Substitutions in a minibinder against an avidin family protein

The target was an avidin family protein from Pseudoalteromonas luteoviolacea.

Target sequence: MIHKVSTLAALFLGATLSFNAAATKTHYCFGKVSNVHLTKNGSVSASFSGIGSTPLSVTNSVVCSLQGGSDGHTSEYCHAMYSALLLGLSTQNTVTMWFKNNESSCPTGDWTSLVSKGLYHFRIVKA

Starting binder sequence: NNSENETPEERARKKKILSLAREALIDLQRLIAKVEAEVARKGPEADDADENAELLVLLRANAQLYKDTIAELEAQL

Modelled complex:
């Protein structure tokens, strides 16, 4: 009786520690810009048509604010992102976005926040 | 290079892309300068020192892609 209860408690504690220690993952997500929105308040949103094995498929999702934010997405960061998104929309070159989070895959969905998904880098791939 | 069959619309598109690439490079260079200043201010023992060093490598590589695109378009126009 007591011996079996102790064994179950040890397994339970091991499982809870594993959940608390979940590692942040880096996701490399690929898409083509299908639209870019700028609101009066300086919020930049975009939609991406995902491509390849790790697709970025989001619609009308917040990328950043030109006024800056508290999460390391400064005004300078958002200006660079906005200019890159306009370039990506015009060229239709593949945009790569990098996310650090504990999710299993690249962001999907409508009206989400890419900032909240750990977006920290972007690149436009020429070929 | 590909200009011998280029329509006026295609040339106009290249000029638009060139303008956007120049603006994107300026904004990216401002971002790089901001990150460099933060790295210098925080020093090598900051919790995010490795992340920012990786970020700078990536941003500088991205800026080189913009420079290459600009040079290619300038040669075509």
């Amino acid at each position: 009786m007591i011996h079996k209860v102790s064994t179950l408690a040890a397994l339970f504690l091991g499982a809870t520690l594993s959940f608390n220690a979940a590692a942040t993952k880096t996701h490399y997500c690929f898409g083509k810009v299908s639209n870019v929105h700028l609101t009066k308040n300086g919020s930049v949103s975009a939609s991406f048509s995902g491509i390849g094995s790790t697709p970025l498929s989001v619609t009308n999702s917040v990328v950043c604010s030109l006024q800056g934010g508290s999460d390391g997405h400064t005004s300078e960061y958002c200006h660079a992102m906005y200019s890159a998104l306009l370039l990506g929309l015009s060229t239709q070159n593949t945009v790569t976005m990098w996310f650090k989070n504990n999710e299993s895959s690249c962001p999907t969905g409508d009206w989400t926040s890419l900032v909240s998904k750990g977006l920290y880098h972007f690149r436009i791939v020429k070929a | 290079n590909n200009s011998e069959n280029e329509t006026p619309e295609e040339r106009a598109r290249k000029k638009k892309i060139l303008s956007l690439a120049r603006e994107a490079l300026i904004d990216l260079q401002r971002l790089i300068a901001k990150v460099e200043a933060e790295v210098a201010r925080k020093g090598p023992e900051a919790d995010d020192a490795d992340e920012n060093a990786e970020l700078l490598v990536l941003l500088r590589a991205n800026a080189q892609l913009y420079k290459d695109t600009i040079a290619e378009l300038e040669a075509q126009l």

Every structure and binding outcome described here was predicted by computation rather than measured.

The first design changed the binder's R to W at position 13 and L to N at position 31. R13 had hydrogen-bonded to the backbone of target S90, and L31 had rested against target E76, Y77 and A80. The design came out far behind the starting binder in the prediction. It could not be placed reliably on the target, so no contacts explained the loss.

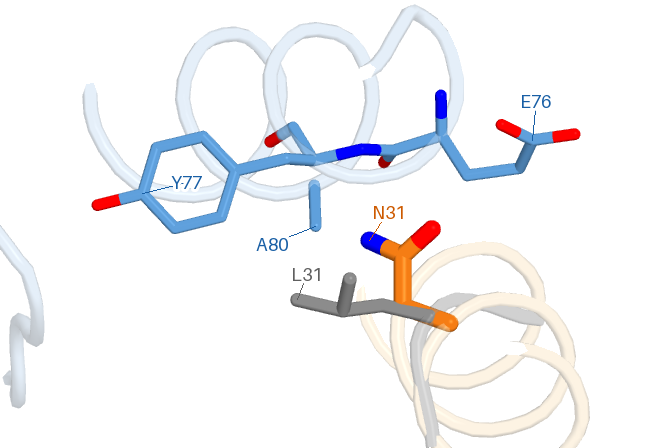
L to N at position 31, overlaid on the earlier pose, with the old side chain gray, the new one orange and target E76, Y77 and A80 blue. These views use one predicted model apiece and draw its polar contacts as dashes; a bond that most other predictions lack is treated as absent in the text.

The second design substituted A to L at position 24 and L to K at position 55, which had touched target S83 and H121, respectively. The prediction put it far behind the incumbent, still the starting binder. No dependable pose emerged. Crowding at position 24 was plausible, but could not be separated from the new charge at 55.

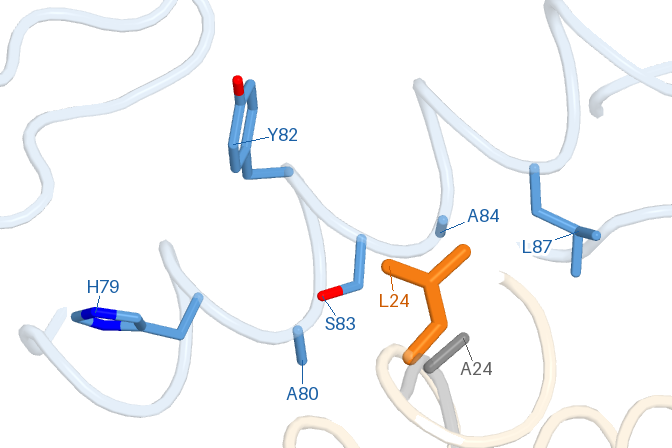
A to L at position 24, overlaid on the earlier pose, near target A80, S83, A84 and L87.

The third design changed L to Q at position 59, where leucine had lain against target H121. It came out far ahead in the prediction and became the incumbent. Glutamine only grazed H121, so the contacts did not explain the gain, though an amide may have suited the nearby polar strand backbone better.

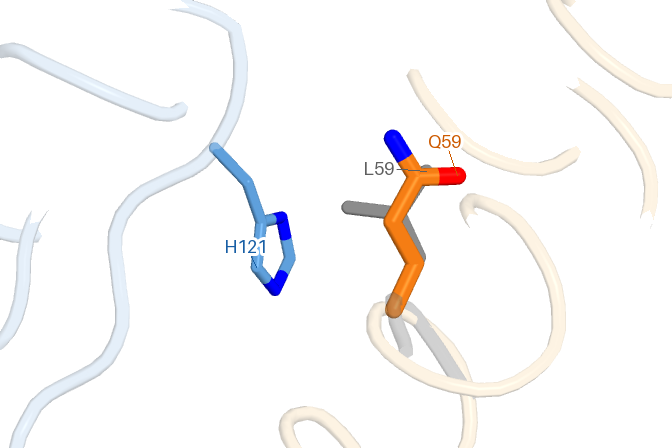
L to Q at position 59, beside target H121.

Next came E to Q at position 23, which had brushed target S83, and L to Y at position 31, which had contacted target E76, Y77 and A80. This design finished ahead in the prediction, and both substitutions were carried forward. Each residue kept its partners, while binder Q59 gained a hydrogen bond to the backbone of target F122. Either removing a charge or adding a ring could have helped.

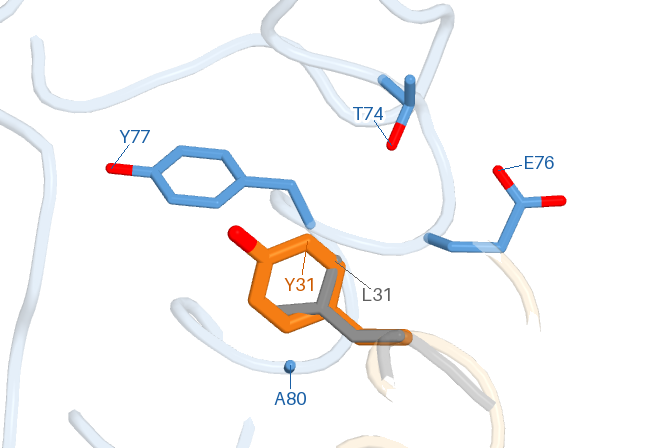
L to Y at position 31, with target T74, E76, Y77 and A80.

The fifth design changed E to M at position 6, a loop site without lasting target contact. It came out about level in the prediction, and the incumbent stayed. Methionine found no steady partner either, which probably explained the indifference.

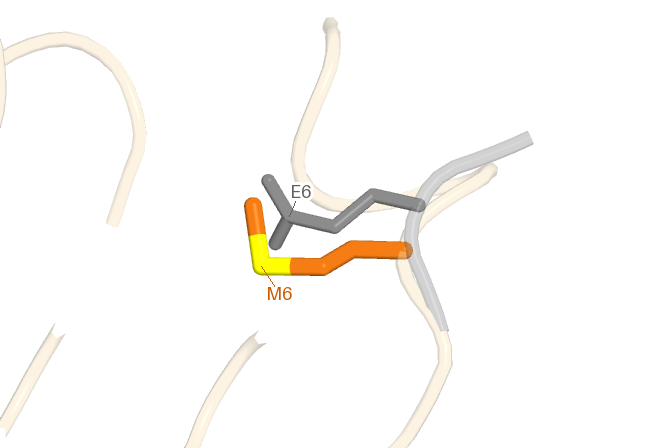
E to M at position 6, with no target residue close enough to draw.

The sixth design reverted Y to L at position 31, where tyrosine had covered target E76, Y77 and A80. The prediction placed it about level, so tyrosine remained. Leucine covered the same patch, binder L55 reached target Y120, and binder Q59 lost its hydrogen bond. The ring therefore seemed dispensable, pointing to Q23 as the likelier source of the earlier gain.

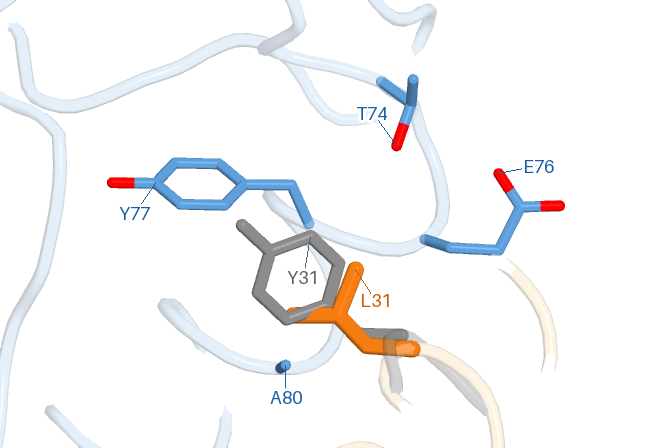
Y to L at position 31, with target T74, E76, Y77 and A80.

The seventh design paired L to W at position 20 with Y to V at position 66. Both old residues had leaned on target L87, and L20 also on target L86. It fell far behind in the prediction. W20 retained only L86, while V66 still reached L87. Poorer coverage of that hydrophobic leucine, through either substitution, may have outweighed packing gained elsewhere on the first helix.

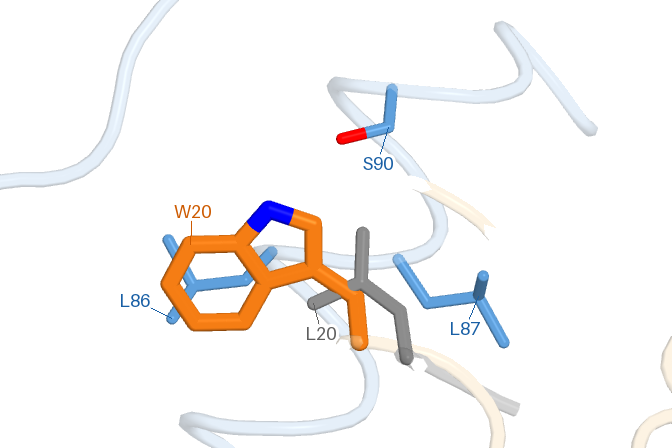
L to W at position 20, with target L86, L87 and S90.

The eighth design combined L to D at position 20, previously against target L86 and L87, with E to D at position 51, which had skimmed target K100. It was about level in the prediction and was not kept. D20 retained L87 and hydrogen-bonded to target S90, while D51 still only skimmed K100. The new bond, with added packing by binder I17 and Y66, may have offset the lost hydrophobic contact.

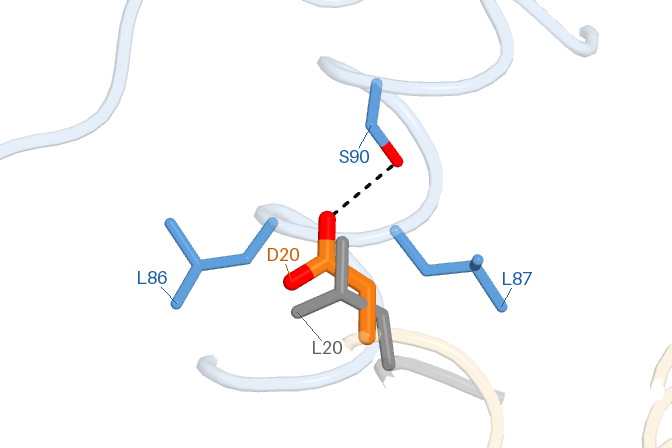
L to D at position 20, with target L86, L87 and S90.

The ninth design changed L to K at position 20 and L to F at position 55. The former leucine had met target L86 and L87, the latter target H121. In the prediction it came out far behind. K20 kept L87 but lost L86 without the hydrogen bond aspartate had made, and F55 still met H121. Either that uncompensated loss or a poorly fitting phenyl ring could have been responsible.

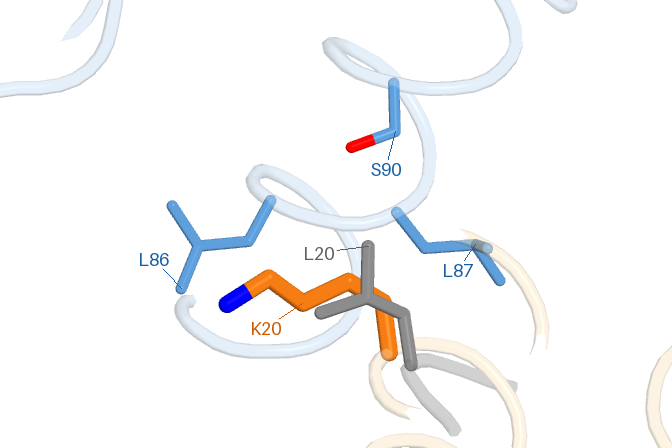
L to K at position 20, with target L86, L87 and S90.

The tenth design substituted K to S at position 16, where lysine had just reached target S90. The predicted result was about level, leaving the incumbent in place. Serine made no persistent contact, suggesting that the lysine had contributed little.

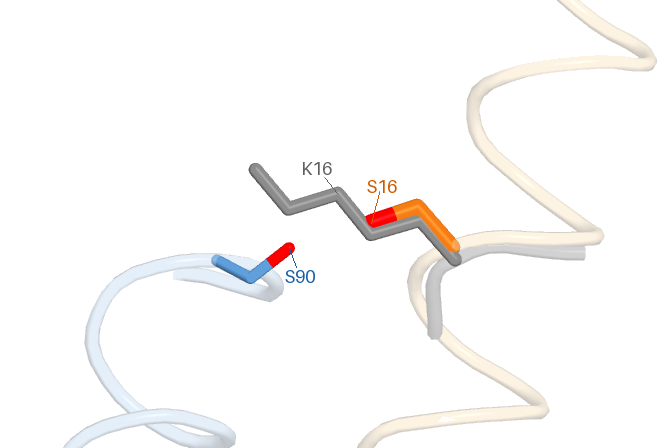
K to S at position 16, near target S90.

The eleventh design joined L to V at position 28, which had grazed target A80, with Y to L at position 31, which had covered target E76, Y77 and A80. It came out ahead in the prediction and became the incumbent. Local contacts were unchanged, but binder E51 gained a salt bridge to target K100, packing against Y120 and a backbone hydrogen bond with H121. Since the reversion alone had been neutral, valine probably made the difference, perhaps by letting the helices settle differently.

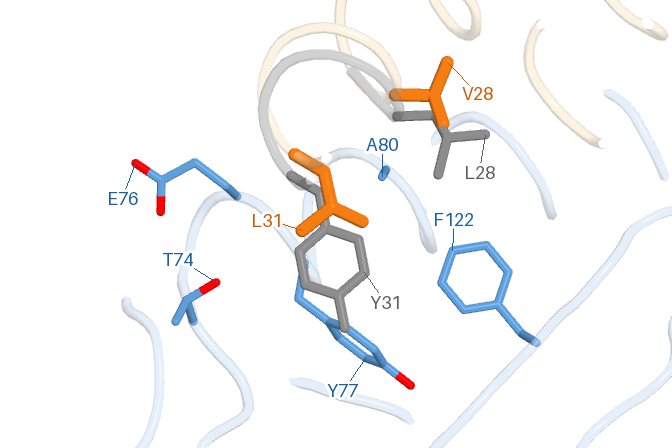
Y to L at position 31 and L to V at position 28, with target E76, Y77, A80 and F122.

The twelfth design changed A to K at position 24 and K to Q at position 34. A24 had sat against target S83, while K34 had touched target T74 and formed a salt bridge with target E76. The pair landed far behind in the prediction, with no reliable pose. Enlarging position 24 again suggested crowding, although removing the charge at 34 could also have mattered.

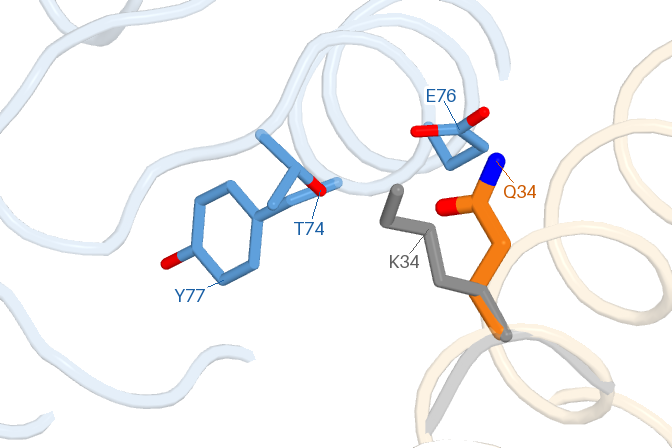
K to Q at position 34, overlaid on the earlier pose, with target T74, E76 and Y77.

The thirteenth design substituted I to R at position 17, which had touched target T91, and Q to L at position 59, which had contacted target F122 and hydrogen-bonded to its backbone. The prediction left it far behind. R17 added hydrogen bonds to target S90, but L59 had no steady contact, and binder E51 and E54 lost their hydrogen bonds with target H121. Leucine's side chain cannot hydrogen-bond and had fared poorly here before, making it the likelier cause, though arginine was not tested alone.

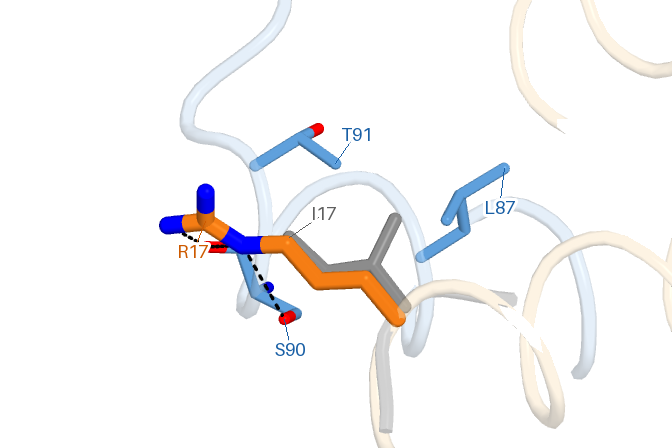
I to R at position 17, with target L87, S90 and T91.

The fourteenth design changed L to N at position 31, against target E76, Y77 and A80, and L to H at position 55, against target H121. It came out about level in the prediction and was set aside. Both residues kept their partners, N31 adding a hydrogen bond to the Y77 backbone and H55 one to H121. These gains may have been cancelled by losses that included binder K34's salt bridge. The tolerance of asparagine here cast suspicion on W13 in the first design.

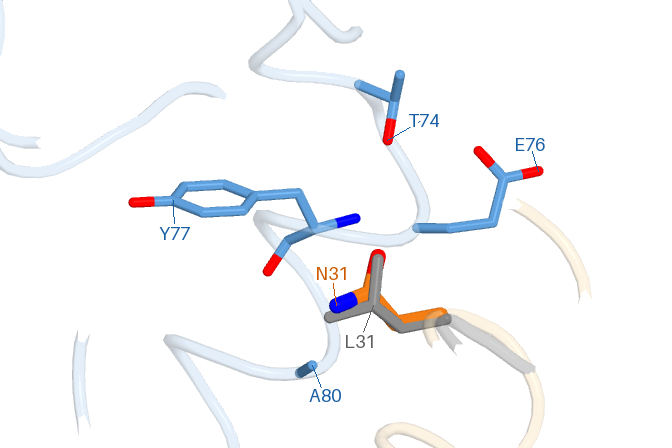
L to N at position 31, with target T74, E76, Y77 and A80.

The fifteenth design combined E to M at position 6, which had no steady partner, with K to F at position 34, which had touched target T74 and paired with the charge of target E76. The prediction had it about level, and the incumbent stood. M6 remained free and F34 lay against both target residues, suggesting that packing could stand in for the salt bridge.

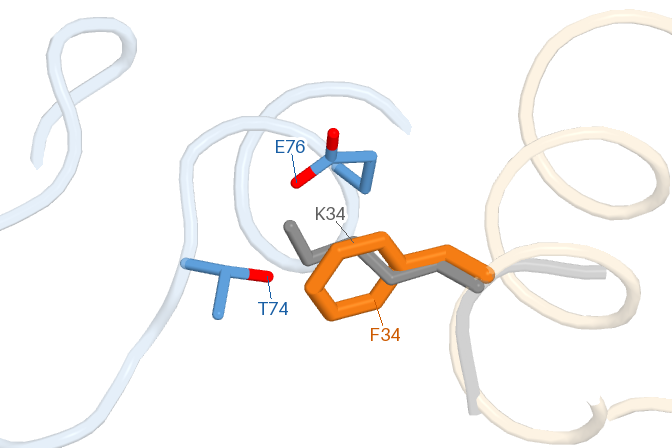
K to F at position 34, with target T74 and E76.

The sixteenth design changed V to I at position 28 and N to D at position 62. V28 had grazed target A80, while N62 had rested on target R123 and hydrogen-bonded to the backbone of target I124. It came out behind in the prediction. I28 still only grazed A80, and D62 traded the backbone bond for a salt bridge with R123 and a hydrogen bond to target H121. Binder E51 and E54 lost their bonds with H121, so either substitution may have disturbed the second helix's fit.

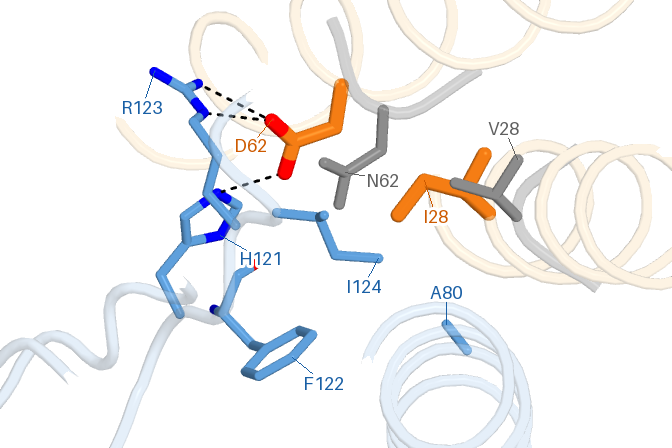
N to D at position 62 and V to I at position 28, with target A80, H121, R123 and I124.

The eleventh design was therefore the best overall, far ahead of the start in the prediction and with a confidently modelled interface. It carried E to Q at position 23, L to V at position 28 and L to Q at position 59.

Final binder sequence: NNSENETPEERARKKKILSLARQALIDVQRLIAKVEAEVARKGPEADDADENAELLVLQRANAQLYKDTIAELEAQL

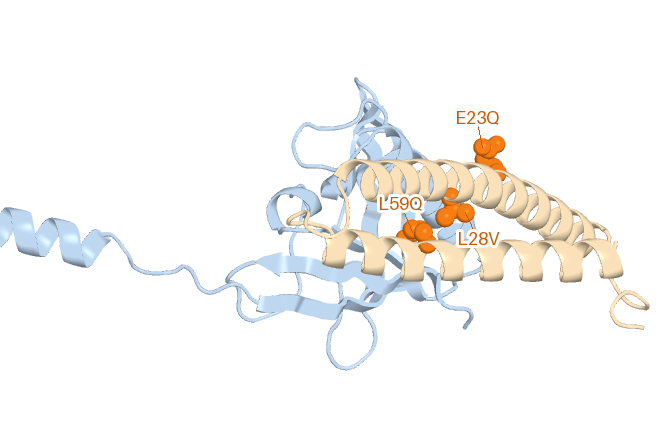
The final complex, with the target pale blue, the binder pale orange and side chains differing from the start as orange spheres.

The predictions favored a binder whose first helix followed the target's helical surface from E76 to T91, through nonpolar I17, L20, A21, A24 and L31 and charged D27 and K34. Glutamine at 23 and valine at 28 appeared helpful despite scant contact. Position 31 accepted leucine or tyrosine, and paired substitutions tolerated asparagine there, aspartate at 20 and phenylalanine at 34.

On the second helix, the predictions favored polar partners for target K100 and the strand from Y120 to I124. Glutamine at binder position 59 had the clearest support, accompanied by E51, E54 and N62, with L55, L58, L65 and Y66 supplying packing. Leucine at 59 was the clearest thing to avoid. Large residues at 24, tryptophan at 13, tryptophan or lysine at 20, lysine or phenylalanine at 55, valine at 66 and aspartate at 62 also appeared in disfavored designs, but only in pairs that left their individual effects uncertain.